The target is a putative adenylate kinase DNA topology modulator from Bacillota: MKKVMVIGSPGAGKSTFSRRLQKKTNLPIVYLDQLFWKSDKTTVSPEEFTSRLKSKMQTDTWIMDGNYSKYMFDERLSACDTVFFLDYDVHACLKGVRQRRGKKRPDMPWIEKHEDKAFMDYIRVFPQRQKPKIMNMLAMHPDVKVYHFKDREEALVFLNKLN

The starting design is an 83-residue minibinder: SPNYKKAKEVLIEAIEIAEKEKKKSDDYQIPRLLSDFKELRAEAKSISKEEFVKEVKKLLRQYLNATDDKEIAAKVRALLDSI

In the loop before the binder's second helix, Asp26 forms salt bridges with target Arg129 and Lys133, and Asp27 with target Lys70. On that helix, Tyr28 rests against target Phe119 and Tyr122, Gln29 meets target Phe36, and Arg32 pairs with target Asp116. On the third helix, Gln62 and Asn65 lie along the target's Thr42 to Pro46 stretch. All structures and binding effects here are predicted from modelled interfaces, not measured.

## Mutant 1

Ser25→Glu/Pro31→Phe/Asn65→Tyr is predicted to enhance affinity. Pro31 only grazes target Ala118, whereas phenylalanine packs against target Asp121, Tyr122 and Val125. Tyr65 trades asparagine's hydrogen bonds for packing along target Val44, Ser45 and Pro46, and Glu25 gains a backbone hydrogen bond to target Arg129. The rings plausibly bury more surface, though no substitution is isolated. All three are carried forward.

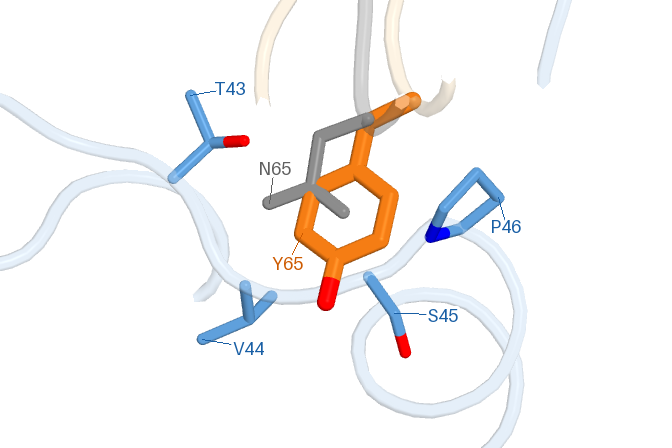
Asn65→Tyr beside target Thr43 to Pro46, with the old side chain gray, the new one orange and target residues blue. Throughout, dashed lines are the polar contacts of just the one model drawn; the text follows the consensus of the predictions, so the two can differ.

## Mutant 2

Lys22→Tyr/Asp26→Ser/Tyr28→Lys gives a large predicted affinity loss. The model cannot place this mutant reliably, so its contacts are unknown. It gives up the salt bridges from Lys22, on the first helix, to target Asp121 and from Asp26 to target Lys133, along with Tyr28's aromatic packing.

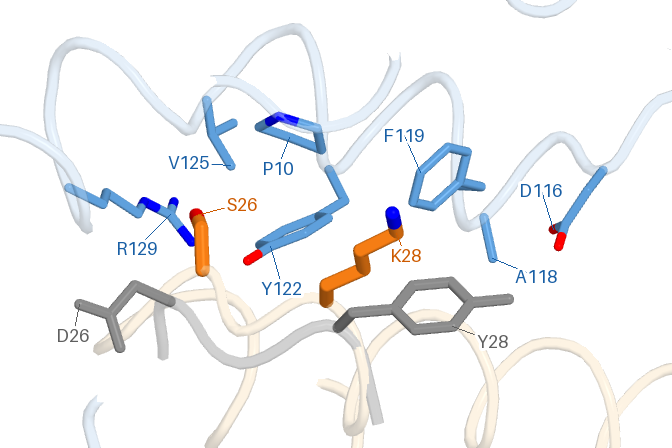
Asp26→Ser/Tyr28→Lys, laid onto the earlier pose, near target Phe119, Tyr122 and Arg129.

## Mutant 3

The expected effect of Lys22→Ile/Asp27→Ser/Tyr28→Ser is to weaken binding greatly. No dependable complex emerges. The charges that pair with target Asp121 and Lys70 are gone, and serine is probably too small to fill Tyr28's place among target Trp37, Phe119 and Tyr122.

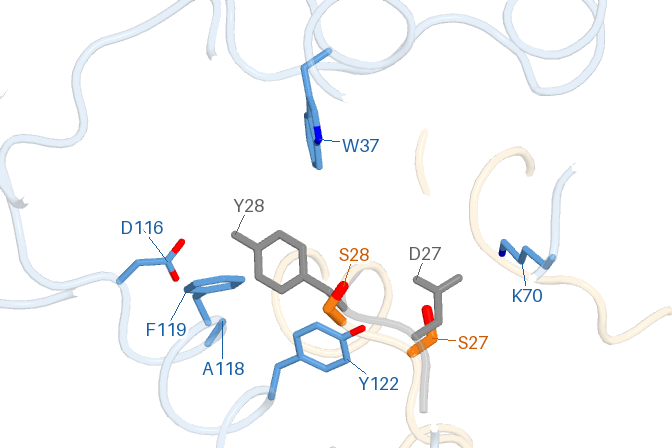
Asp27→Ser/Tyr28→Ser, laid onto the earlier pose, near target Trp37, Lys70 and Tyr122.

## Mutant 4

Phe31→Met/Arg32→His/Tyr65→Ile is predicted to be highly detrimental to binding. Both recently added rings disappear, as does the long arginine lying against target Trp37 and Trp110. Lost packing is a reasonable guess, but the binder's placement is too uncertain to confirm it.

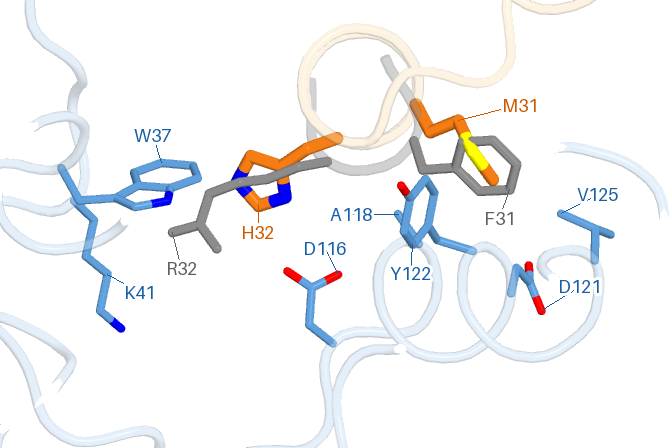
Phe31→Met/Arg32→His near target Trp37, Asp116, Tyr122 and Val125.

## Mutant 5

Compared with the best design so far, Gln62→Arg is predicted to reduce affinity. Glutamine sits against target Thr42 and hydrogen-bonds to both the backbone and side chain of target Thr43. Arginine instead packs against target Trp37 and Thr43 and bonds to the target's Lys41 backbone, while binder Tyr28 loses its contact with Trp37. The shorter amide appears to fit better, perhaps because it leaves the neighbouring packing undisturbed.

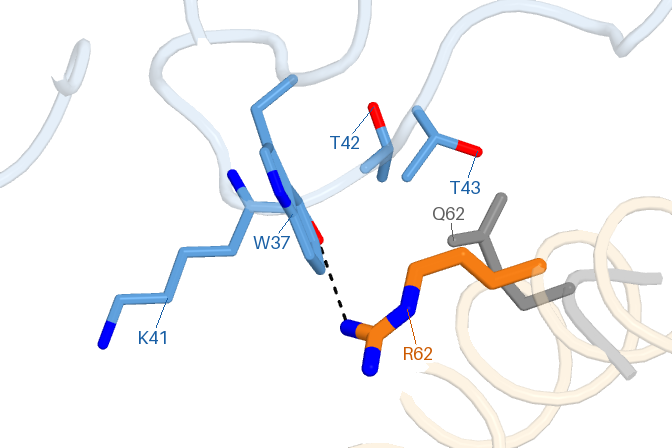
Gln62→Arg beside target Trp37, Lys41, Thr42 and Thr43.

## Mutant 6

For modelled binding, Asp68→His is beneficial. In the loop after the binder's third helix, aspartate forms a salt bridge with target Lys70. Histidine packs against target Lys70 and Tyr71 and hydrogen-bonds to the latter. A polar ring that can do both seems to outweigh the lost bridge and a lost backbone hydrogen bond between binder Ala66 and that lysine. His68 is carried forward.

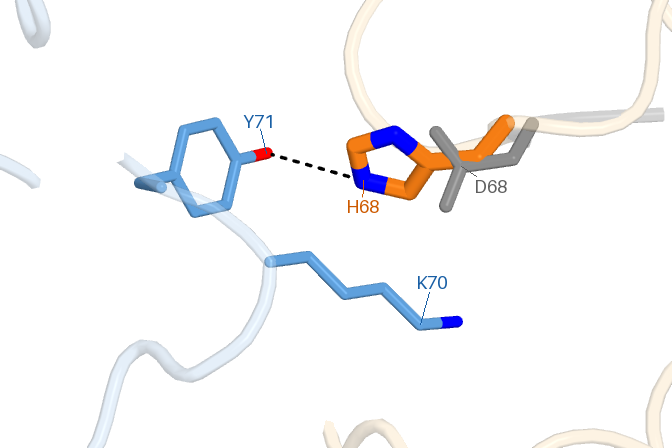
Asp68→His beside target Lys70 and Tyr71.

## Mutant 7

Asp26→Pro/Gln29→Asn/Phe31→Tyr is computed to be an affinity-reducing change. Proline cannot keep Asp26's salt bridges with target Lys70 and Lys133. The shorter Asn29 only brushes target Phe36 and Trp37, and Tyr31 loses phenylalanine's contact with target Ala118 and Val125. Any of these losses could contribute.

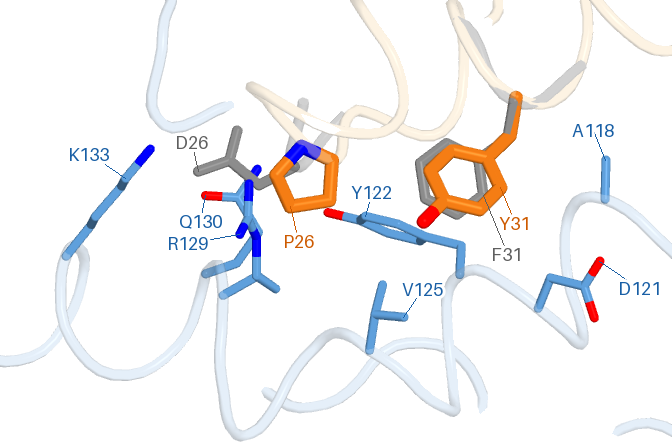
Asp26→Pro/Phe31→Tyr near target Tyr122, Val125, Arg129 and Lys133.

## Mutant 8

Lys23→Ile/Tyr28→Phe/Gln62→Ile brings a steep loss in predicted affinity. The bound arrangement is unresolved, but chemistry suggests a cause. Phenylalanine lacks the hydroxyl for Tyr28's hydrogen bond to target Asp116, and isoleucine cannot replace Gln62's bond to the target's Thr43 backbone.

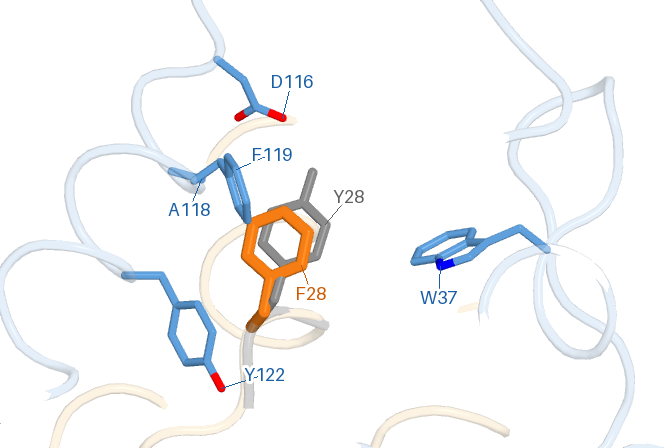
Tyr28→Phe among target Trp37, Asp116, Phe119 and Tyr122.

## Mutant 9

What Lys24→Tyr/Tyr28→Leu/Arg32→Met does to predicted binding is weaken it. Binder position 24 hardly reaches target Arg129 with either side chain. Leu28 still meets target Phe119 and Tyr122 but loses Trp37, Ala118 and the hydrogen bond to Asp116. Met32 adds packing against target Ala118 and Phe119, apparently too little to compensate.

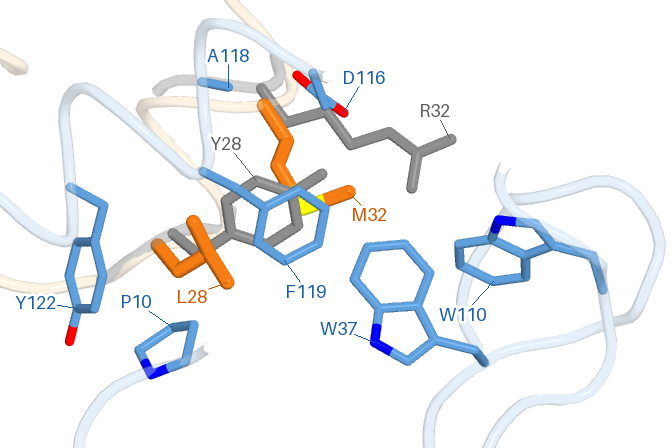
Tyr28→Leu/Arg32→Met near target Trp37, Asp116, Phe119 and Tyr122.

## Mutant 10

Applied to this binder, Asp26→Gly/Gln29→Arg/His68→Pro is predicted to be severely detrimental. Without a trustworthy structure, the cause can only be inferred. Removing Asp26's negative charge and adding a positive one nearby may sit badly with target Lys70, Arg129 and Lys133. Proline also cannot supply histidine's hydrogen bond to target Tyr71.

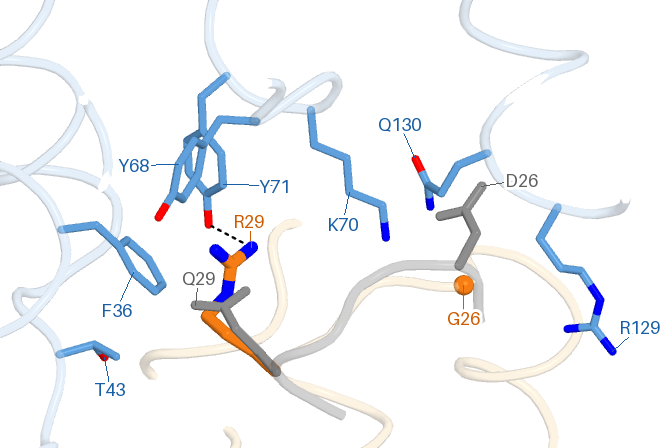
Asp26→Gly/Gln29→Arg near target Phe36, Lys70, Tyr71 and Arg129.

## Mutant 11

Against the best design so far, Asp26→Ala/Tyr28→Phe/Arg32→Phe is predicted to reduce affinity sharply. Ala26 loses the salt bridges and scarcely meets the target. Phe28 packs among target Phe36, Trp37, Tyr68 and Tyr122 without bonding to Asp116, while Phe32 lies against target Trp37 and Phe119. Aromatic packing seems unable to make up for the missing polar contacts.

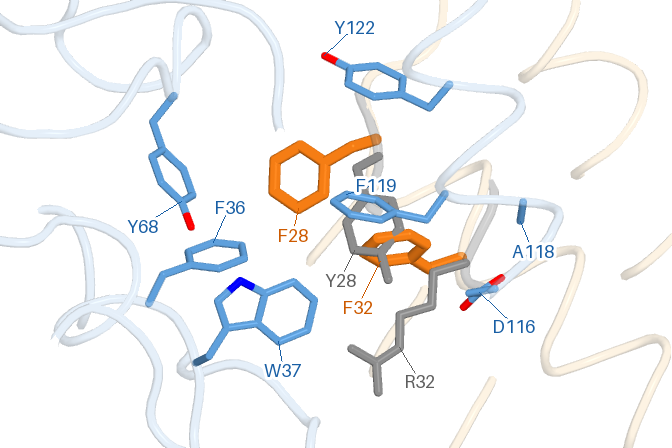
Tyr28→Phe/Arg32→Phe among target Phe36, Trp37, Tyr68, Phe119 and Tyr122.

## Mutant 12

For computed binding, Glu25→Ser/Phe31→Ile/Tyr65→Lys is very harmful. The model finds no convincing fit. Glu25's salt bridge with target Lys70 goes, together with the rings resting on target Val125 and Pro46, so the blame cannot be divided.

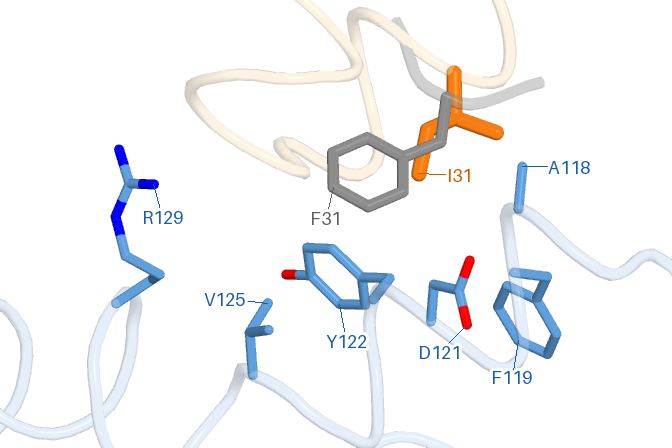
Phe31→Ile beside target Ala118, Asp121, Tyr122 and Val125.

## Mutant 13

In the modelled complex, Tyr65→Ser is a strongly affinity-reducing change. Serine merely skims the target's Val44 to Pro46 stretch, which tyrosine covers, and binder Gln62 loses its hydrogen bond to the target's Thr43 backbone. This single substitution shows that position 65 matters, probably because the ring both buries surface and steadies the neighbouring contact.

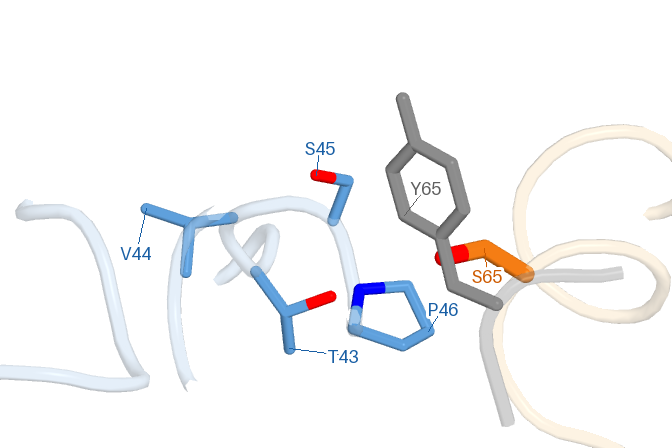
Tyr65→Ser beside target Thr43, Val44, Ser45 and Pro46.

## Mutant 14

Lys24→Trp/Asp26→Leu/Arg32→Asp leads to a large drop in predicted affinity. Its new contacts cannot be assigned with confidence. Leu26 offers no charge to target Lys70 and Lys133, while Asp32 may lose arginine's packing against target Trp37 and repel target Asp116.

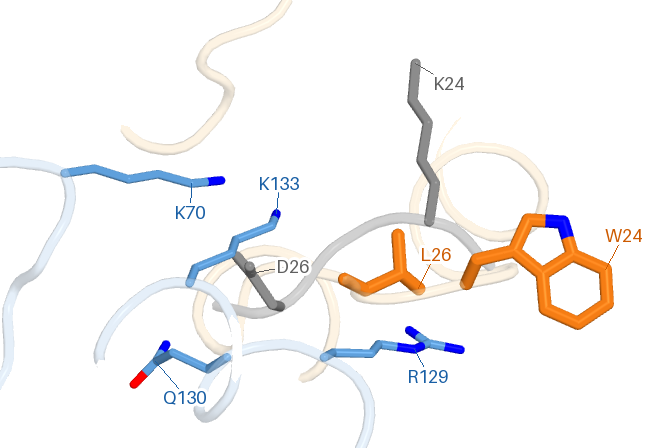
Lys24→Trp/Asp26→Leu, laid onto the earlier pose, near target Lys70, Arg129, Gln130 and Lys133.

## Mutant 15

The expected effect of Glu25→Ser/Leu33→Ala/Ser46→Lys is to strengthen binding. Ser25, the starting residue, keeps the backbone hydrogen bond to target Arg129 but drops the salt bridge with target Lys70. Binder positions 33 and 46, on the second helix, have no stable target contact before or after. Binder Asp26 gains a backbone hydrogen bond to target Tyr122, while binder Tyr28 loses packing against target Asp116. These contacts do not clearly explain the gain. All three substitutions are carried forward.

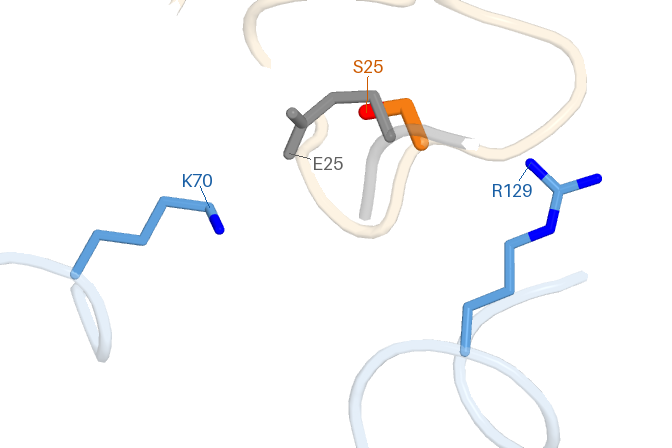
Glu25→Ser beside target Lys70 and Arg129.

## Mutant 16

Tyr28→Pro/Tyr65→Lys/His68→Pro is predicted to be very detrimental to binding. Pro28 retains only target Tyr122, Lys65 exchanges ring packing for a hydrogen bond to the target's Thr43 backbone, and Pro68 only grazes target Lys70. That lysine's salt bridge also passes from binder Asp26 to Asp27. Thinner packing across the interface is the likely cause.

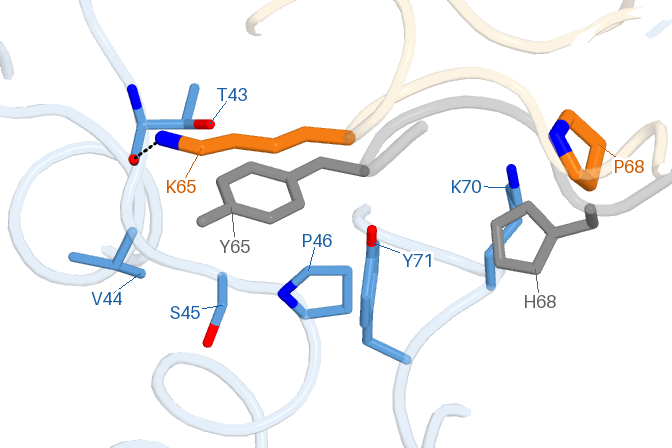
Tyr65→Lys/His68→Pro near target Thr43 to Pro46, Lys70 and Tyr71.

## What this target wants

The best design overall is mutant 15: SPNYKKAKEVLIEAIEIAEKEKKKSDDYQIFRALSDFKELRAEAKKISKEEFVKEVKKLLRQYLYATHDKEIAAKVRALLDSI

It differs from the start by Pro31→Phe/Leu33→Ala/Ser46→Lys/Asn65→Tyr/Asp68→His and is predicted to bind far better, through a confidently modelled interface.

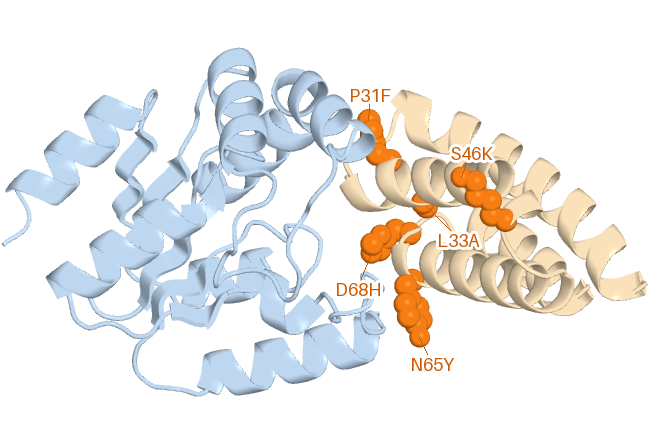
The final complex, with the target pale blue, the binder pale orange and side chains that differ from the start as orange spheres.

The predictions favor rings at several binder positions: Tyr65 over target Val44 to Pro46, His68 against target Lys70, Phe31 on target Tyr122 and Val125, and Tyr28 among target Trp37, Phe119 and Tyr122, where it also hydrogen-bonds to Asp116. They favor polar partners alongside these: an amide at binder position 62 for target Thr43, and an acid at binder position 26 for target Lys70 and Lys133. Binder Gln29 and Arg32 add packing against target Trp37, and binder Lys22 and Arg32 pair with target Asp121 and Asp116, respectively.

The evidence is cleanest at binder positions 62, 65 and 68, which are tested singly, while the rest is inferred from combined substitutions. The predictions disfavor serine at 65 and arginine at 62, as well as every tested combination that replaces Asp26, Tyr28 or Phe31.